# Editing a nanobody against a DUF2958 domain-containing protein

Target, a DUF2958 domain-containing protein: MIEIQRERRGYDFVPTEATEWAKLYSTENVKAGEKLLVAHYFIGGMDWYVAEIDVEASLAFGYAMLRQGGDEWGYFSLDELEKIAVHPIAVVERDLYWTPKPAREVLPPEAWDWGE

Starting nanobody binder, numbered sequentially rather than by an antibody scheme: QVQLQESGGGLVMTGGSLRLSCAVSGRTLIVILLAWFRQAPGKEREFVSGMWFFDDSTYSADSVKDRFTISRDKTKNTVYLQMNSLKPEDTAVYYCAALFVRRSADGPLLAELLYWGQGTQVTVSS

A model of the two together, with the target as the first chain:
Amino acid sequence: MIEIQRERRGYDFVPTEATEWAKLYSTENVKAGEKLLVAHYFIGGMDWYVAEIDVEASLAFGYAMLRQGGDEWGYFSLDELEKIAVHPIAVVERDLYWTPKPAREVLPPEAWDWGE
Amino acid sequence: QVQLQESGGGLVMTGGSLRLSCAVSGRTLIVILLAWFRQAPGKEREFVSGMWFFDDSTYSADSVKDRFTISRDKTKNTVYLQMNSLKPEDTAVYYCAALFVRRSADGPLLAELLYWGQGTQVTVSS
Repeated sequence: MIEIQRERRGYDFVPTEATEWAKLYSTENVKAGEKLLVAHYFIGGMDWYVAEIDVEASLAFGYAMLRQGGDEWGYFSLDELEKIAVHPIAVVERDLYWTPKPAREVLPPEAWDWGE
Repeated sequence: QVQLQESGGGLVMTGGSLRLSCAVSGRTLIVILLAWFRQAPGKEREFVSGMWFFDDSTYSADSVKDRFTISRDKTKNTVYLQMNSLKPEDTAVYYCAALFVRRSADGPLLAELLYWGQGTQVTVSS
């Protein structure tokens, strides 16, 4: 991934620890509410929570809370999120204080039974 | 296939008012922010006012925050810029711009996530 907003953020958008996060498709047998959320990205009041990643493709599987009926599990590109910028207002940020936790501790109940 | 269409520009006297509209359409994209920008002849494009779609919170440039109000009609997917107490220095082409994210990352990476309308001319005469 080529970061465009790296200087503005002052940290890596995809951290080196991402190589240790669950790989895409590796949590298929884990219930949605029990999936470990390993990262949190945000802009404004919208959120993307990462459960699985392909670091080489910059592709994540997780839960997006975009509001407006856009709250759902799915795939999203960290490369696209990294490029989101509205001058002078905001860029998508990675939550630097995030500790991995089960989805049920963060996401609303409707997200826990996805795929069942 | 995002489409942004501005309307409502025109000629108005100093102290007058105009209401600009921006209609937003697209099948697979979620709008997260809509903003108005303007560009006067010989100047750089500058931010005017923006709205976060998740809670309708707004932010406006200091030069206009007492006079311009951004709002939307959720039923029509349309955003408005109410411009009051217009001054000659407000003369510019006004652009709406929308920041999108994909609902799902299916298909090729998007080259841009900030899309622009064609602009509408606002002219404020003395």

All structures and effects on binding here are a computer model's educated guesses, not measurements.

## Candidate 1: F to W at position 53, F to Y at position 54, E to L at position 112

Say we engineer these edits into the binder's CDR2 and CDR3 loops. Gain, loss, or no real change in binding?

Prediction: No real change. Two aromatic side chains grow and a charge disappears, but neither version docks convincingly, so there are no reliable contacts to compare. The starting design remains the parent, the best so far and the base for the next edits.

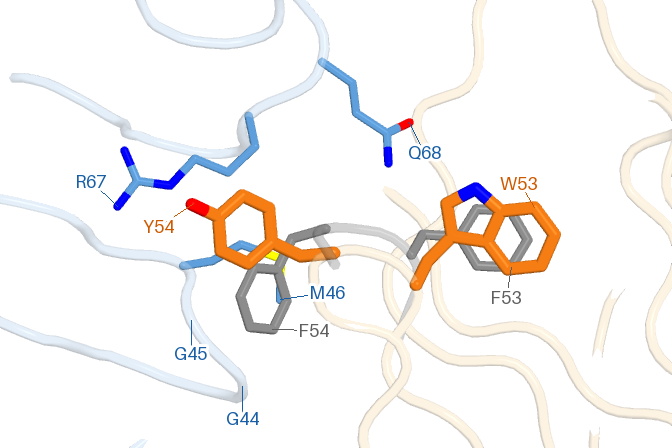
Edits F to W at position 53 and F to Y at position 54 near target G44, G45, M46, R67 and Q68, with old side chains gray, new ones orange and target residues blue. In every panel, a dashed line is a polar contact in that particular model; only those that persist from model to model count as bonds in the text.

## Candidate 2: L to F at position 110

Would this CDR3 edit likely compromise the binder's hold on the target?

Prediction: Unlikely; the hold probably stays the same. An aromatic ring here is not enough to settle where the binder sits, and the edit is set aside.

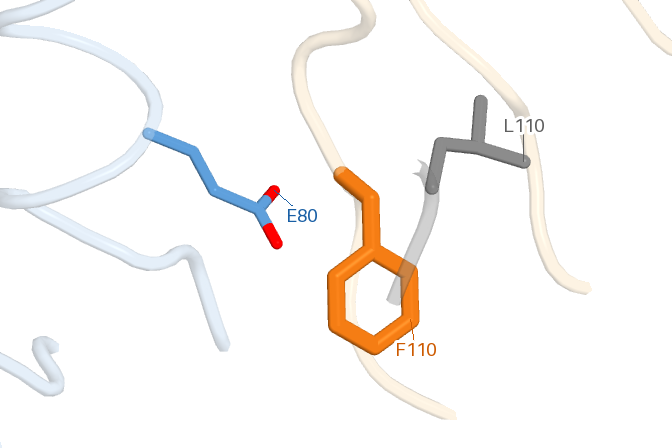
L to F at position 110 with target E80, the old binder laid onto the new pose.

## Candidate 3: L to F at position 33

Is this larger side chain in CDR1 worth having?

Prediction: Not for binding; no change is expected. The binder's placement remains uncertain, and the parent stays.

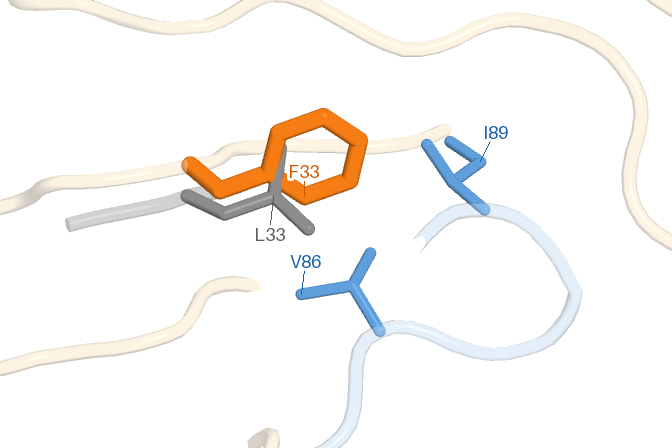
L to F at position 33 with target V86 and I89.

## Candidate 4: F to W at position 53, L to F at position 110, E to L at position 112

Is this combination harmful or helpful to the complex?

Prediction: Helpful. A credible pose now emerges. Binder F110 rests against target A64, E72 and F76, while binder L112 nestles among target W48, L81 and I84. Binder W53 only grazes target Q68.

Leucine plausibly suits that greasy patch better than charged glutamate. Yet each edit has already appeared without a gain, so the benefit seems to depend on the combination. This becomes the parent.

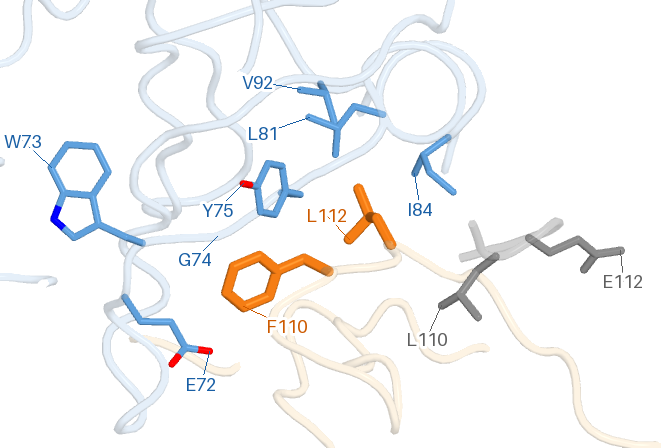
L to F at position 110 and E to L at position 112 with target E72 to Y75, L81, I84 and V92, the old binder laid onto the new pose.

## Candidate 5: A to S at position 111

Could this CDR3 edit give the binder a tighter hold?

Prediction: Yes, a tighter hold. Both alanine and serine merely brush target E80. A hydroxyl may be comfortable beside that acidic residue, but the contacts do not account for the gain. Binder S111 is carried forward.

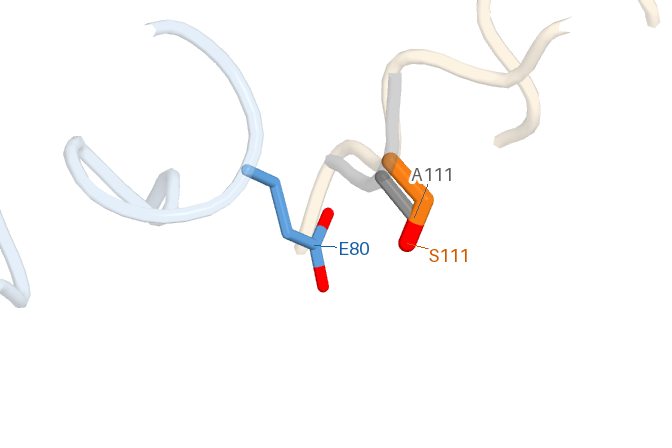
A to S at position 111 beside target E80.

## Candidate 6: P to L at position 108

Say we make this edit in CDR3. Gain, loss, or no real change in binding?

Prediction: A large gain. Binder P108 lies against target G74 and Y75 and forms a backbone-to-backbone hydrogen bond with Y75. Leucine keeps the bond but loses the packing. Binder F54 also leaves target G45, and binder R103 loses its salt bridge to target E72.

These losses cannot explain the improvement. Perhaps removing proline's rigid ring lets CDR3 lie more naturally along the target strand. This is the new parent.

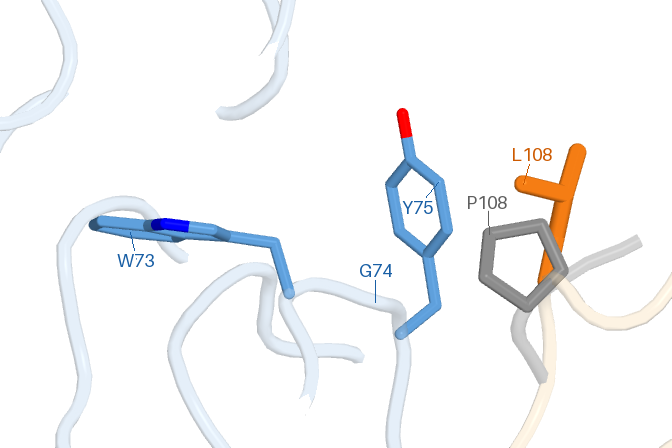
P to L at position 108 beside target W73, G74 and Y75.

## Candidate 7: F to Y at position 54

Would adding this hydroxyl to CDR2 likely compromise the hold?

Prediction: Unlikely; the hold probably stays the same. Binder F54 sits against target M46 and R67, and tyrosine keeps both while also reaching G45. The shared ring seems to supply what is useful here. The parent keeps F54.

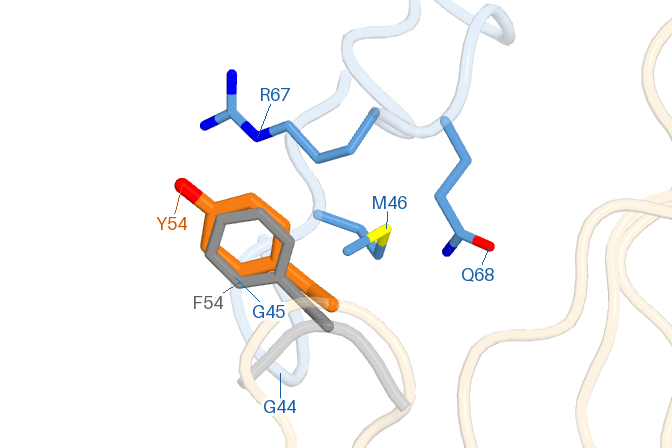
F to Y at position 54 with target G44, G45, M46, R67 and Q68.

## Candidate 8: V to I at position 101, F to V at position 110, S to D at position 111

Are these CDR3 edits worth making?

Prediction: Probably not; binding is expected to fall sharply. The pose shifts. Binder F110 lies across target A64 and E72 to G74, with a backbone bond to Y75; valine gives up all of this and meets M46 and L66 instead. Binder position 101 moves from target L66 to M46 and Q68, and binder D111 makes no lasting contact.

Valine may be too small to replace the ring, and aspartate may be repelled by target E80, though the effects cannot be separated. The salt bridge from binder R103 to target E72 returns without rescuing the design. The parent stays.

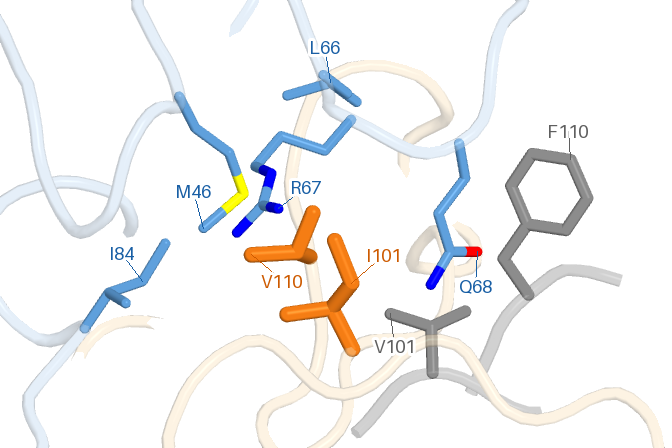
F to V at position 110 and V to I at position 101 with target M46, L66, R67, Q68 and I84, the old binder laid onto the new pose.

## Candidate 9: T to N at position 28, Y to M at position 59

Are these edits in CDR1 and CDR2 harmful or helpful to the complex?

Prediction: Helpful. Binder position 28 has no stable target contact before or after. At position 59, methionine takes over tyrosine's contact with target I89. Elsewhere, binder F37 gains target H87 and binder F54 regains target G45.

Flexible methionine may let the surfaces settle together, but neither edit can be credited alone. Both enter the parent.

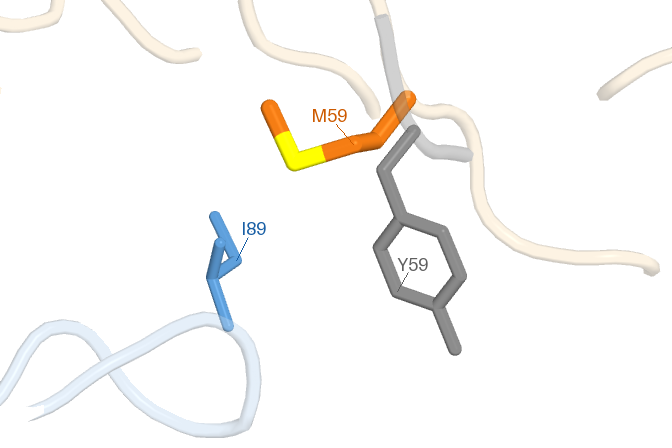
Y to M at position 59 beside target I89.

## Candidate 10: W to Y at position 52, M to S at position 59, L to G at position 99

Could these edits in CDR2 and CDR3 tighten the hold?

Prediction: No, a much looser hold. In the parent, binder W52 covers target I43, G44 and A90, binder M59 meets target I89, and binder L99 meets target I84. With all three made smaller, the model can no longer place the binder reliably. Lost hydrophobic surface is a likely cause, though no single edit is isolated. The parent stays.

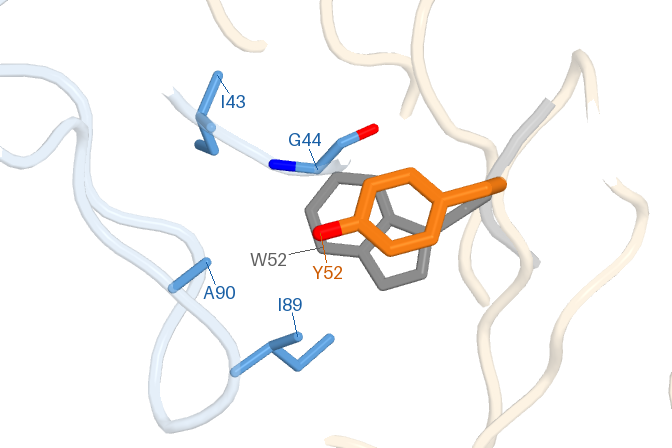
W to Y at position 52 with target I43, G44, I89 and A90, the variant laid onto the parent's pose.

## Candidate 11: S to H at position 111, L to N at position 113, L to F at position 114

Say we build these edits into CDR3. Gain, loss, or no real change in binding?

Prediction: No real change. Binder H111 forms a hydrogen bond to target E80, which serine only skims. Binder position 113 still just grazes target I84, and F114 preserves leucine's contact with target V86. Binder F37 loses target H87. These positions appear tolerant, although opposing effects could cancel. The edits are not kept.

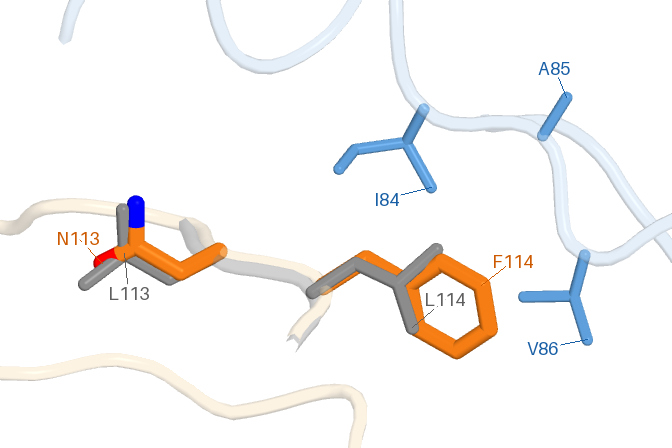
L to F at position 114 and L to N at position 113 with target I84, A85 and V86.

## Candidate 12: F to Y at position 54, L to P at position 112

Would this pair likely compromise the hold?

Prediction: Yes, likely severely. Binder Y54 retains phenylalanine's contacts. Binder P112 touches target E80, L81 and I84, but loses leucine's contact with W48 and its backbone hydrogen bond to E80. Binder L114 also leaves target V86.

Since the tyrosine edit alone is neutral in an earlier parent, proline is the likelier cause: it is shorter and has no backbone NH to donate. The parent stays.

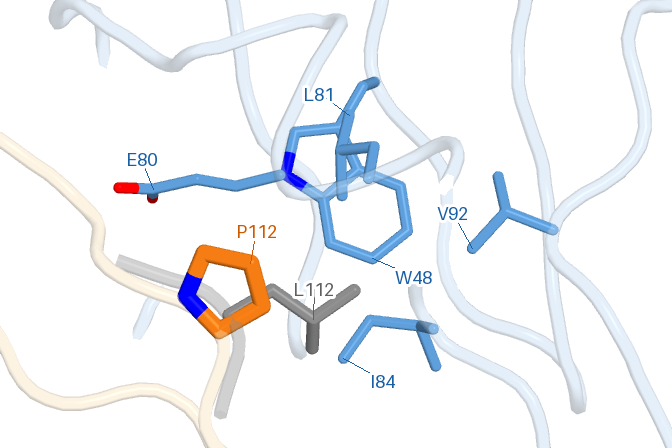
L to P at position 112 with target W48, E80, L81, I84 and V92.

## Candidate 13: L to W at position 33, F to Y at position 54, R to V at position 103

Is this edit to each CDR worth it?

Prediction: Probably not; binding is expected to fall. Binder W33 keeps leucine's contact with target V86 and adds I89, while Y54 matches phenylalanine. Binder V103 loses arginine's light touch on target G70 and E72.

Meanwhile, binder F37 leaves target V86 and H87, and binder W52 trades target A90 for M46. The bulky W33 may crowd its neighbors, though losing arginine could also matter. None of these edits is kept.

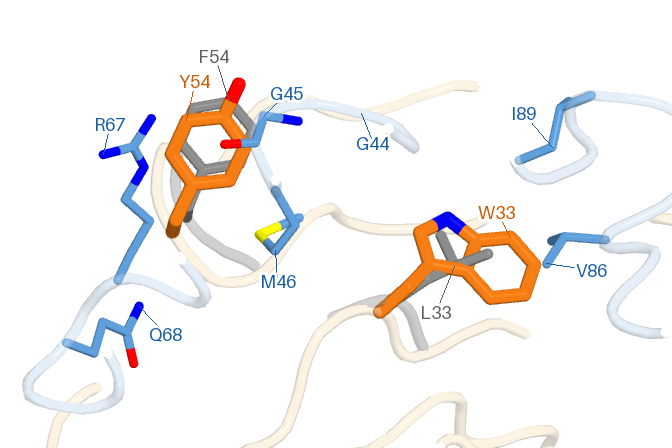
F to Y at position 54 and L to W at position 33 with target G44 to M46, R67, Q68, V86 and I89.

## Candidate 14: I to P at position 32, F to S at position 54, L to F at position 108

Is this set, spread across the CDRs, harmful or helpful to the complex?

Prediction: Very harmful. Binder P32 still meets target M46, but S54 abandons the ring's contacts with target G45, M46 and R67 and only brushes G44. Binder F108 keeps the backbone bond to target Y75 and adds packing against target W114.

Binder R103 and S111 gain polar bonds to target E72 and E80 respectively, while binder L112 loses its bond to E80 and binder L114 leaves target V86. Lost bulk at position 54 and a stiffened CDR1 are both plausible causes. The parent stays.

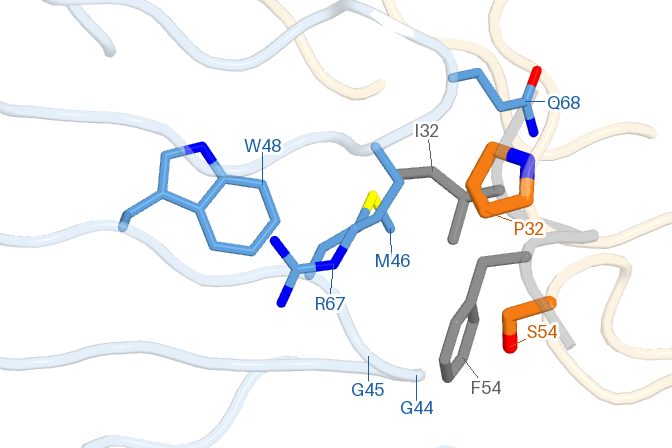
F to S at position 54 and I to P at position 32 with target G44 to M46, W48, R67 and Q68.

## Candidate 15: L to P at position 114

Could this CDR3 edit give the binder a tighter hold?

Prediction: No, a much looser hold. Binder L114 leans on target V86, whereas proline finds no steady partner. Further away, binder L108 loses its backbone bond to target Y75, binder L109 comes off Y75, and binder F54 leaves target M46. This spread suggests that proline distorts CDR3, and a regained salt bridge from binder R103 to target E72 does not compensate. L114 stays.

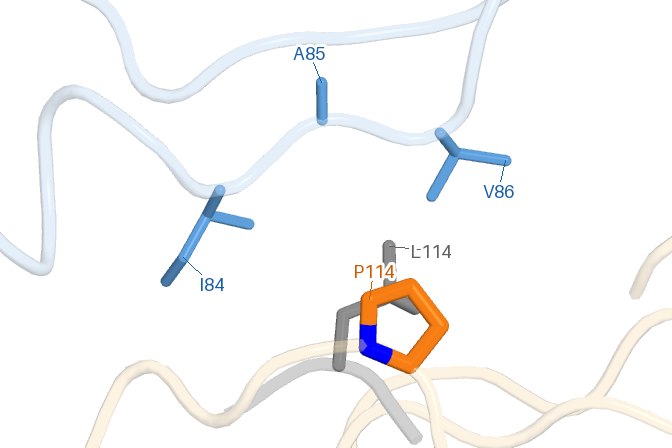
L to P at position 114 with target I84, A85 and V86.

## Candidate 16: F to L at position 54

Say we make this edit in CDR2. Gain, loss, or no real change in binding?

Prediction: No real change. Leucine keeps target G45 and R67 but loses M46, while binder I32 picks up target I43. A sizable hydrophobic side chain apparently suffices without being aromatic. The parent keeps F54.

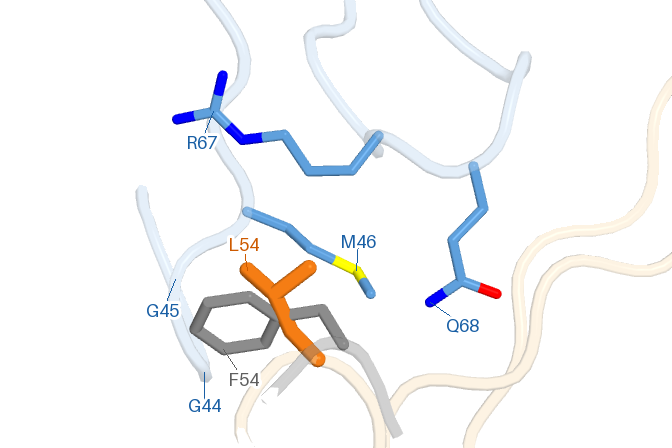
F to L at position 54 with target G44, G45, M46, R67 and Q68.

## What this target wants from a binder

Candidate 9 is the best design overall, with a confidently modelled interface and far better predicted binding than the start. It carries N28, W53, M59, L108, F110, S111 and L112.

Final binder: QVQLQESGGGLVMTGGSLRLSCAVSGRNLIVILLAWFRQAPGKEREFVSGMWWFDDSTMSADSVKDRFTISRDKTKNTVYLQMNSLKPEDTAVYYCAALFVRRSADGLLFSLLLYWGQGTQVTVSS

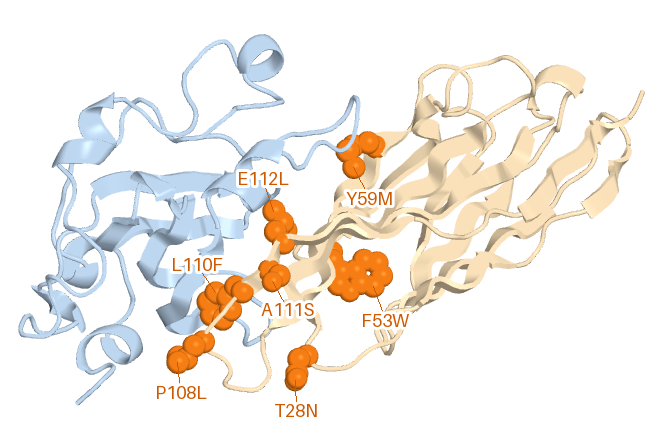
The final complex, with the target pale blue, the binder pale orange and side chains that differ from the start as orange spheres.

The predictions favor a largely hydrophobic interface with CDR3 held by backbone hydrogen bonds. Binder L108 and F110 bond to target Y75, with L109 packed against it. Position 110 appears to suit an aromatic ring over target A64 and E72 to G74. Position 112 suits leucine, which meets target W48, L81 and I84 and bonds through its backbone to E80. Beside it, serine is favored over alanine at 111.

The target's loop from I84 to A90 is covered by binder L33, W52, M59, L99 and L114, along with framework F37 and F47. Binder I30, I32, F54 and V101 cover the region around target M46 and L66. The predictions favor keeping these side chains hydrophobic and substantial, with phenylalanine, tyrosine or leucine all acceptable at 54.

They disfavor proline at binder positions 108, 112 and 114. Sets of edits that shrink the packing residues, add an acid at 111 or put tryptophan at 33 also fare worse, though individual blame is uncertain. An extra salt bridge or hydrogen bond is not enough to signal better predicted binding when the packing and backbone bonds around it give way.